A tryptophan, flanked by two arginines in a loop, marked one end of the binding site on this MADF domain-containing protein from Araneoidea spiders. Most of the remaining site ran along a helix rich in arginine and lysine.

Target sequence, possibly a single domain of the protein: MINSETLIALVHSNPELWDVGNMNYPNKSRRLKAWVCIAEKLGVTVEAAKSRWTNLRDLFRRELKKTLRMVKETGDPNAHEPRWRHFKSMLYLKDQMAKYETANCLQYDESLYPQTILGEP

Starting binder, a 90-residue minibinder: NYSKKERHLREDLAEVEAFFERAERRLLRMIRSGRLDPSFLEDLADAFEDVLELVSGDEYADSPELERRRIALVERAERRKAEAERLAAQ

The predicted pose of the binder on its target:
């Protein structure tokens, strides 16, 4: 089993995987190297690590959207407290994803999201 | 605003349903192919547990349609989680 909290921490340590401002963010070779290292530390395949990350990120995006919506509607920054166990550990993604939520009111941009796992036949 | 709240609840539930359906399709593809990687199966079981956690609250209780959908989703996710765990243990 992939330990999700360990995966979350390992991705956090590799900013090219999540920080659009990182100089290596568009660098496919550096991103692959990061994933190989993460997968080795977890004892799983790269495909499995990426699959779990894609699911976690998708769920975090949904929970963040709900939280930001409630804050906007009530004016209370504590209006919604997500129940999902990984939410706090993934908060380092907040600024990148909050920017997407604002932009997506104007235009959808798939290039700013990692693709979900498409390697499954 | 009651109408706005129900629209948001409907959208939120639909998104979790879509996430569940993607995970379910992946499990079914693994079963059909006979490629039963335990690490990947355990990842799917964890995804189904995430679904259960995300719809565990009572915010849908005042809408009979949404509550019916929530209950159906819980039952499906429980079944698929158990299936993925059983296959991973083989």
């Amino acid at each position: 089993m992939i330990n999700s909290e360990t995966l979350i921490a390992l991705v956090h340590s590799n900013p090219e995987l999540w920080d659009v401002g990182n100089m290596n963010y568009p660098n496919k070779s550096r991103r692959l190297k990061a994933w190989v290292c993460i997968a080795e530390k977890l004892g799983v395949t790269v495909e499995a690590a990426k699959s779990r990350w894609t699911n976690l990120r998708d769920l975090f995006r949904r929970e963040l959207k709900k939280t930001l919506r409630m804050v906007k509607e009530t004016g209370d920054p504590n209006a919604h407290e997500p129940r999902w166990r990984h939410f706090k550990s993934m908060l380092y993604l907040k600024d990148q994803m909050a920017k997407y939520e604002t932009a997506n009111c104007l235009q959808y941009d798939e290039s700013l999201y990692p693709q979900t796992i498409l390697g499954e036949p | 605003n009651y109408s706005k709240k129900e629209r948001h609840l409907r959208e939120d539930l639909a998104e979790v349903e879509a996430f569940f359906e993607r995970a379910e399709r992946r499990l079914l593809r693994m079963i059909r192919s006979g490629r039963l990687d335990p690490s990947f199966l355990e990842d799917l079981a964890d995804a189904f547990e995430d679904v259960l956690e995300l719809v565990s609250g009572d915010e849908y209780a005042d809408s009979p349609e949404l509550e019916r959908r929530r209950i159906a989703l819980v039952e499906r996710a429980e079944r698929r989680k158990a299936e993925a765990e059983r296959l991973a243990a083989q």

All structures and binding outcomes here were predicted, with no experiments behind them. The binder met the target mainly through its first two helices. Each variant was built on, and compared with, the best design so far, which I'll call the template.

In the model, A47R appeared to leave the binder worse at binding the target. A47, in helix 2, had only grazed target N55, whereas arginine lay against it and hydrogen-bonded to target S51. Those added contacts didn't explain the decline, though extra positive charge near target R52 may have been unwelcome.

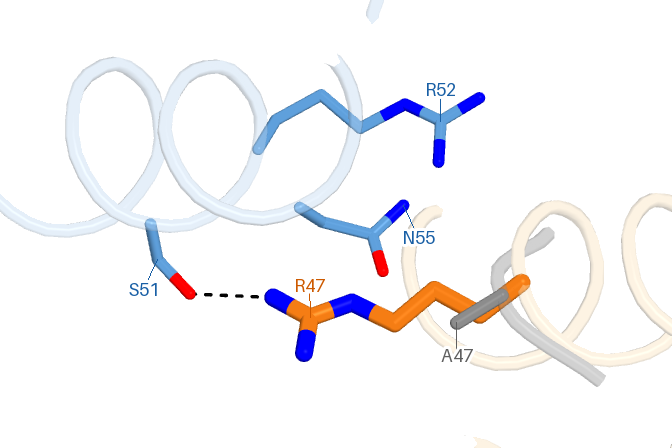
A47R beside target S51, R52 and N55, with the old side chain gray, the new one orange and target residues blue. Only one of the repeated predictions is pictured each time, with dashes for its possible hydrogen bonds; some don't hold up in repeat predictions, and the text doesn't count them.

For predicted binding, L9P with F40D was detrimental. Position 9 made no lasting target contact either way, but proline could have strained helix 1. In helix 2, F40 had covered target E47, A48 and S51, and aspartate kept none of that. Either mutation could have been responsible.

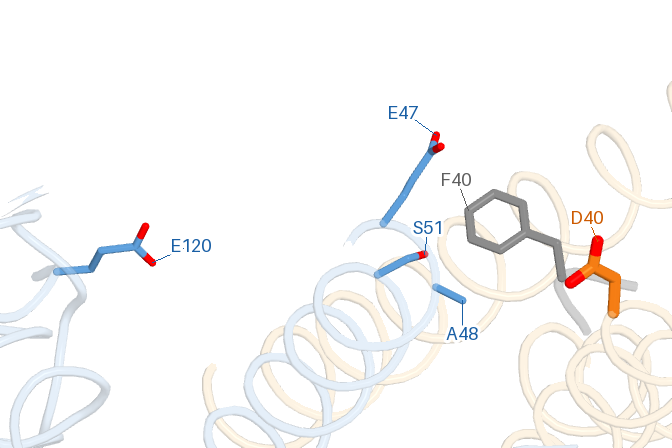
F40D with target E47, A48, S51 and E120.

The A47Q variant was predicted to bind about as strongly as the template. Glutamine turned alanine's glancing contact with target N55 into a hydrogen bond, but binder D43 and D46 loosened their hold on target R52. Gain and loss may have cancelled, and alanine stayed.

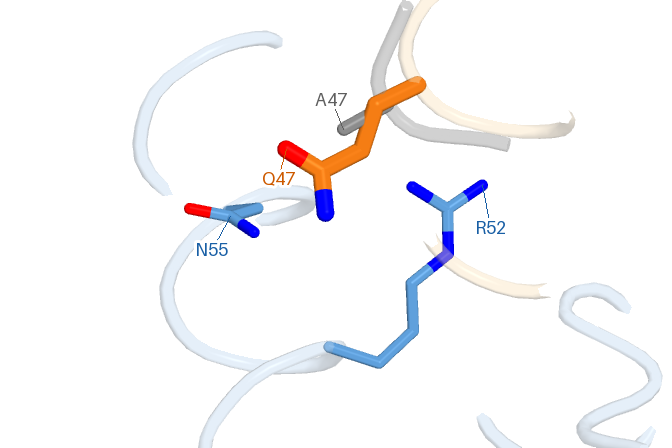
A47Q near target R52 and N55.

R26L, in helix 1, appeared to make the modelled binder worse. The arginine's hydrogen bond to target S51 disappeared and the pose shifted, with leucine settling against Y108, E110, Y113 and L118 near the target's C-terminus. That greasy contact apparently didn't pay for lost packing at binder F40 and D46.

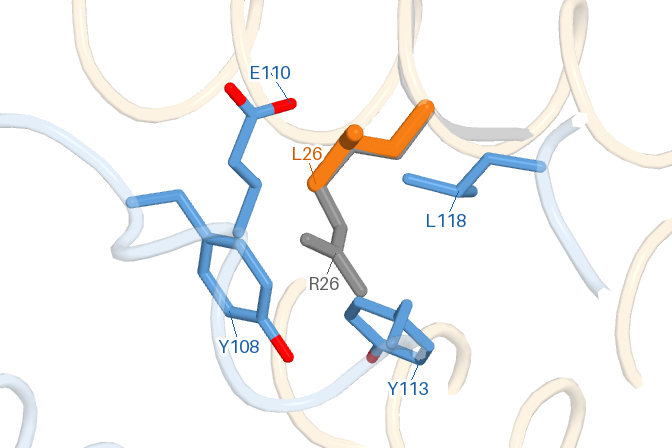
R26L with target Y108, E110, Y113 and L118, the old binder superimposed on the new pose.

E53V was predicted to be strongly detrimental. In helix 2, E53 had rested against target W84 and R85, forming a salt bridge with R85 and hydrogen-bonding to its backbone. Valine could form neither bond and touched only target R83. Salt bridges from binder E15 and D46 also broke.

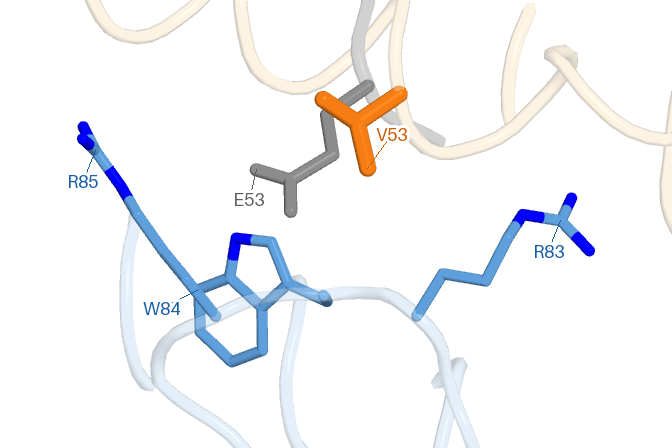
E53V at the target loop of R83, W84 and R85.

The E53S variant was predicted to bind less strongly. Serine kept contact with target W84 but gave up R85, which met binder D46 and E49 in a shifted pose. Together with the valine result, this suggested that the loop needed glutamate's reach and charge.

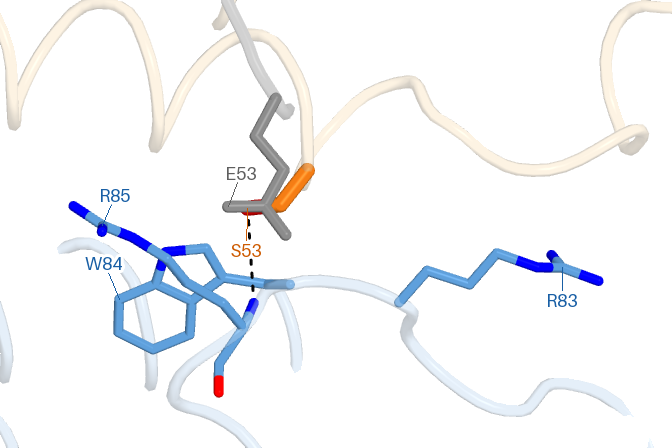
E53S beside target R83, W84 and R85.

In the model, D12N left the binder far worse at binding. D12, in helix 1, had leaned on target K66 and paired with target R69. Asparagine kept the shape while removing the charge, but this variant couldn't be placed reliably on the target, so the cause stayed uncertain.

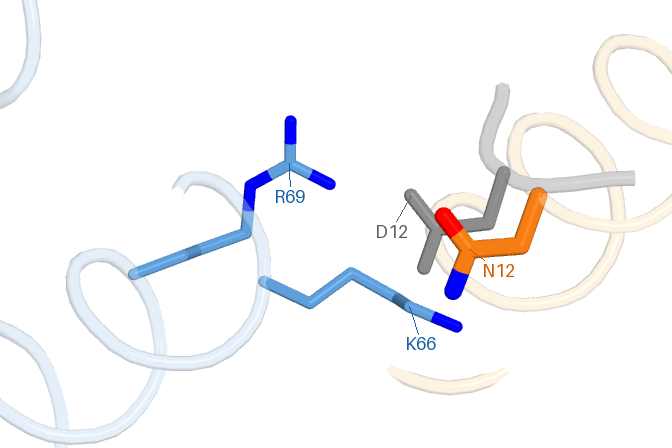
D12N with target K66 and R69.

For predicted binding, D46E was beneficial, and it became the template. Both acids at this helix 2 position lay against target R52 and formed salt bridges with R52 and R85, while the hydrogen bond to target S4 dropped out in this model. With no new contact to credit, my guess was that the longer side chain reached the arginines more comfortably.

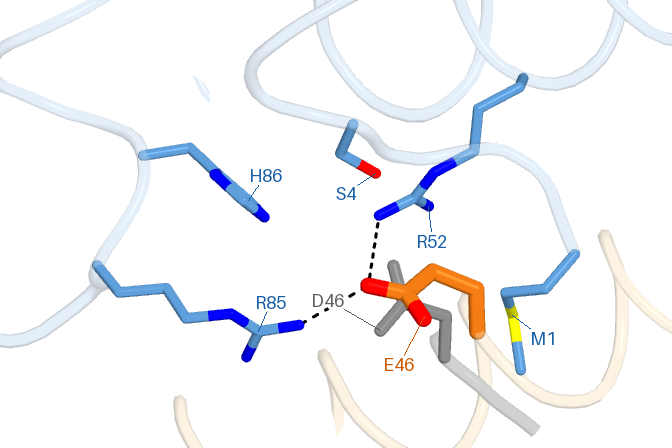
D46E among target M1, S4, R52, R85 and H86.

The R26K plus E49F variant was predicted to bind less strongly than this new template. Lysine only brushed target S51 and N55, losing arginine's hydrogen bond to S51. In helix 2, phenylalanine lay against target R85, which E49 had hardly reached, but it removed an acid near that basic loop. The two effects couldn't be separated.

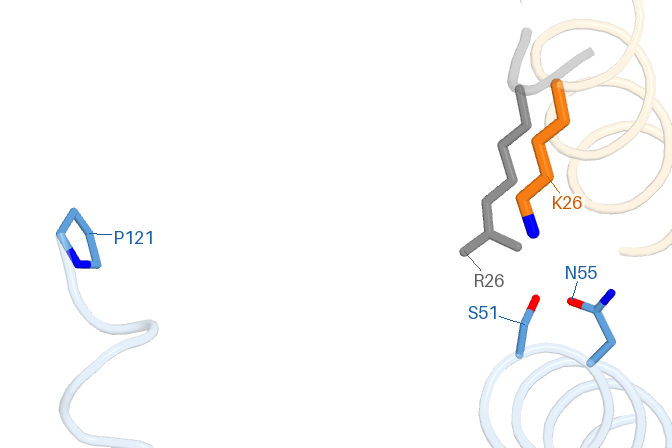
R26K with target S51, N55 and P121.

F19I appeared to weaken binding in the model. The ring of F19 had stretched from helix 1 across target N55 and L59, while isoleucine reached only L59. Binder F40 and D43 also lost contacts, suggesting that the broad ring had helped seat both helices.

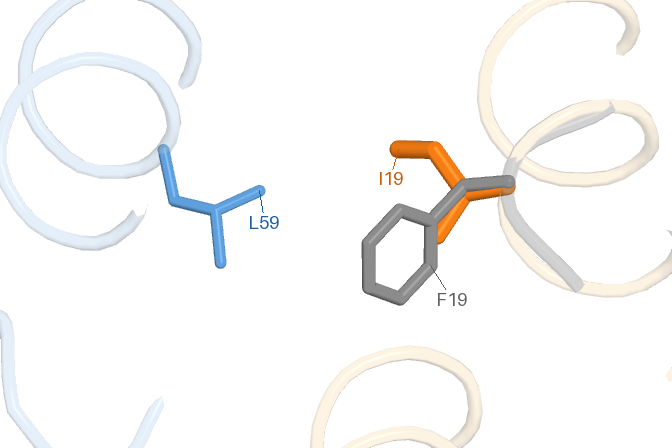
F19I at target L59, the old binder superimposed on the new pose.

R25H was neutral for predicted binding and wasn't kept. Neither side chain at this helix 1 position held on to the target, which fitted the lack of effect.

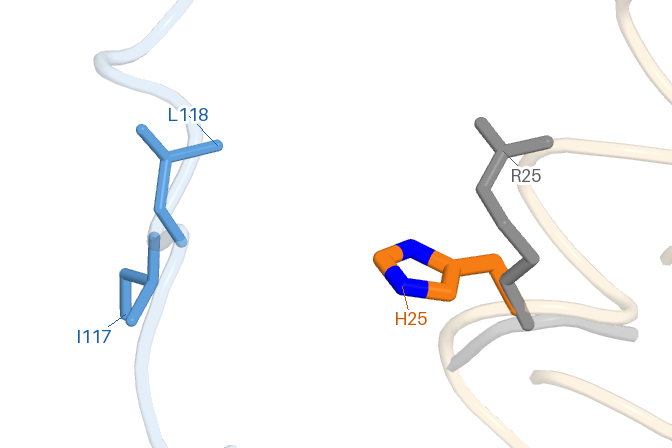
R25H with target I117 and L118.

The A23N plus I71Q variant was predicted to bind more strongly, and both mutations entered the template. A23, in helix 1, had made no steady contact, whereas asparagine hydrogen-bonded to target N55, a natural pairing of amides. Position 71, in helix 3, stayed off the interface. The new bond was the more obvious explanation, but neither mutation was tested alone.

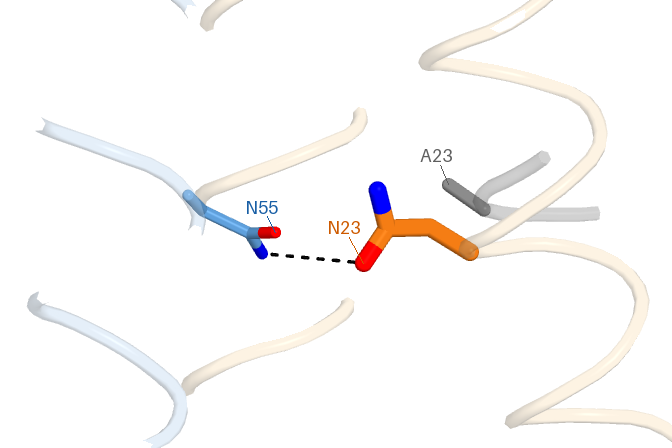
A23N next to target N55.

In the model, D43M left the binder better at binding, and it was carried forward too. In helix 2, D43 had a hydrogen bond to target S51 and a salt bridge to R52. Methionine traded these bonds for packing against both residues and target I2. Binder D37 and S39 picked up target T45 and V44, respectively, although binder R26 let go of S51. A flexible nonpolar chain seemed to fit here, perhaps because binder E46 already supplied a countercharge for R52.

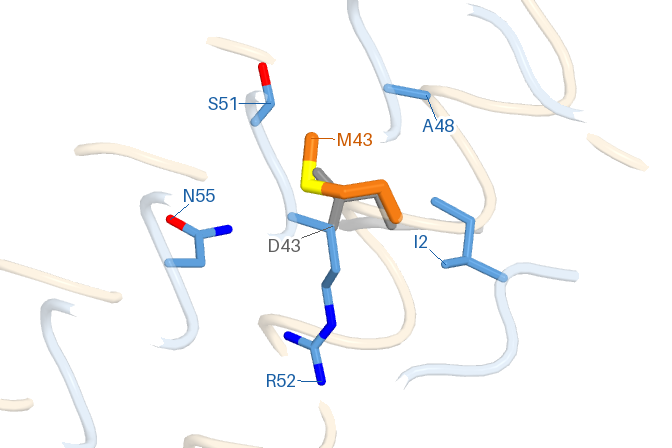
D43M among target I2, A48, S51, R52 and N55.

For predicted binding, D12Y was neutral, so the template kept aspartate. Tyrosine lost the salt bridge to target R69 and a backbone hydrogen bond to target R62, but it lay along target E63 and K66 and hydrogen-bonded to E63. Charge was therefore not indispensable here, at least in this template. The ring may have compensated in a way asparagine couldn't.

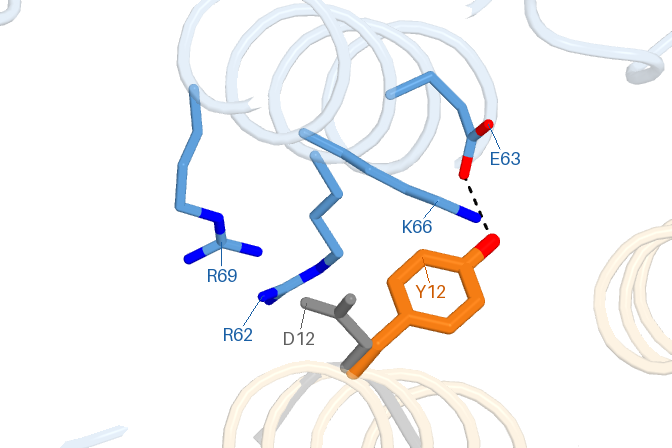
D12Y with target R62, E63, K66 and R69.

The E53R plus L54R variant was expected to bind less strongly. R53 replaced glutamate's bonds to target R85 with a close approach of like charges. Its helix 2 neighbor L54 had nestled against target L59, E63 and W84. R54 gained a salt bridge to E63, but left W84 and came near the positive target K66. Repulsion at either position was plausible, and binder D50 and E59 also lost their bonds to the tryptophan's loop.

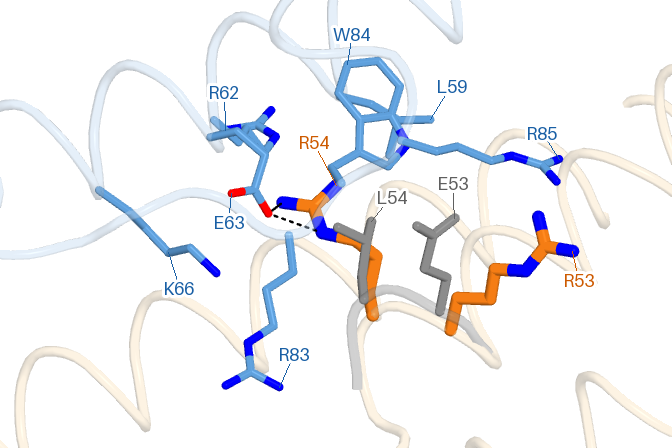
E53R and L54R with target L59, R62, E63, K66, R83, W84 and R85.

D37K appeared to leave the modelled binder no better or worse, and wasn't adopted. In the loop before helix 2, D37 had hydrogen-bonded to target T45 while sitting near the like-charged target E47. Lysine swapped that bond for a salt bridge with E47, apparently an even trade.

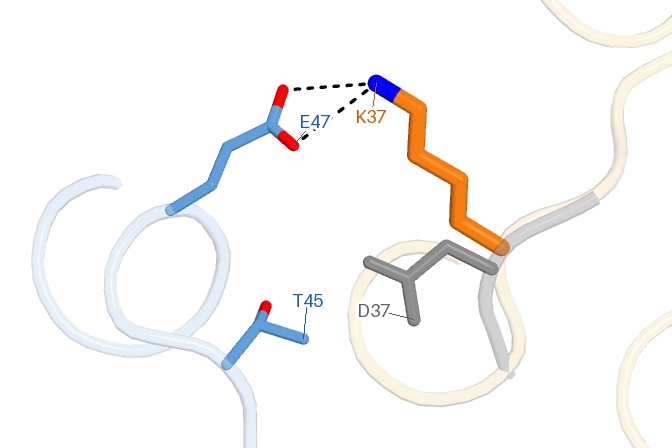
D37K beside target T45 and E47.

S39E with L54N was detrimental to predicted binding. At the start of helix 2, glutamate kept serine's contact with target V44 and added a hydrogen bond to the backbone of target T45, which binder D37 released. N54 still touched target W84 and hydrogen-bonded to target R62, but lost leucine's packing against L59 and E63. I suspected the lost nonpolar contact, without a single mutant to confirm it.

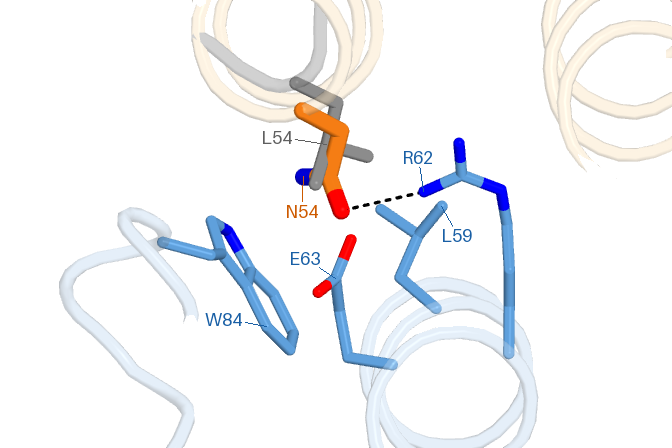
L54N with target L59, R62, E63 and W84.

The E46F plus L54I variant was predicted to bind far less strongly, and the model found no convincing placement for it. In the template, E46 touched target I2, hydrogen-bonded to S4 and paired with R52, and phenylalanine could make neither bond. Isoleucine, branched closer to the backbone than leucine, may also have fitted poorly by target L59 and W84. The blame couldn't be divided.

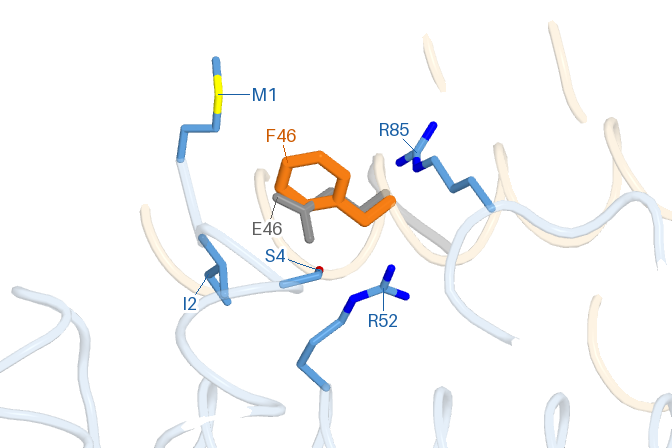
E46F with target M1, I2, S4, R52 and R85, the variant superimposed on the earlier design's pose.

The best design overall carried A23N, D43M, D46E and I71Q. It was predicted to bind far better than the start, with a confidently modelled interface.

Final binder: NYSKKERHLREDLAEVEAFFERNERRLLRMIRSGRLDPSFLEMLAEAFEDVLELVSGDEYADSPELERRRQALVERAERRKAEAERLAAQ

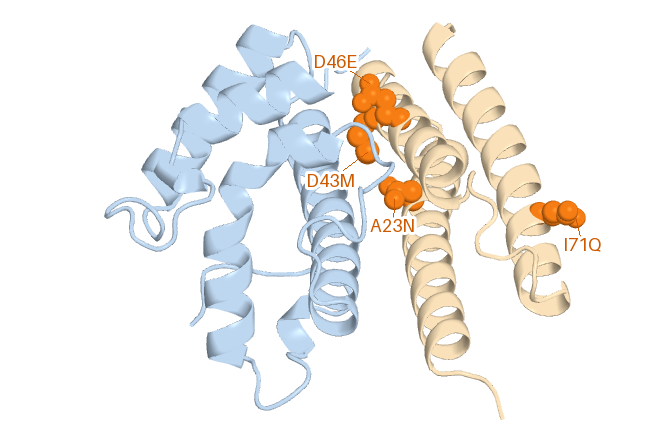
The final complex, with the target pale blue, the binder pale orange and side chains that differ from the start as orange spheres.

Overall, the predictions favored acids facing the target's arginines, especially binder E53 at R85 and E46 at R52, with D50 hydrogen-bonding to target W84. Binder E15 paired with target R62 and K65, while position 12 accepted aspartate or tyrosine but fared badly with asparagine. For packing, they favored binder F19 across target N55 and L59, and M43 against target I2, S51 and R52. Binder N23 and R26 supplied hydrogen bonds to target N55. F40 and L54 also looked worth keeping, although they were only changed alongside other mutations.

The predictions argued against shortening or neutralizing binder E53, shrinking F19, replacing R26 with leucine, and adding arginines to helix 2 opposite the target's basic surface. Binder positions 25 and 37 tolerated the changes tried, and an extra hydrogen bond or salt bridge was no guarantee of better predicted binding.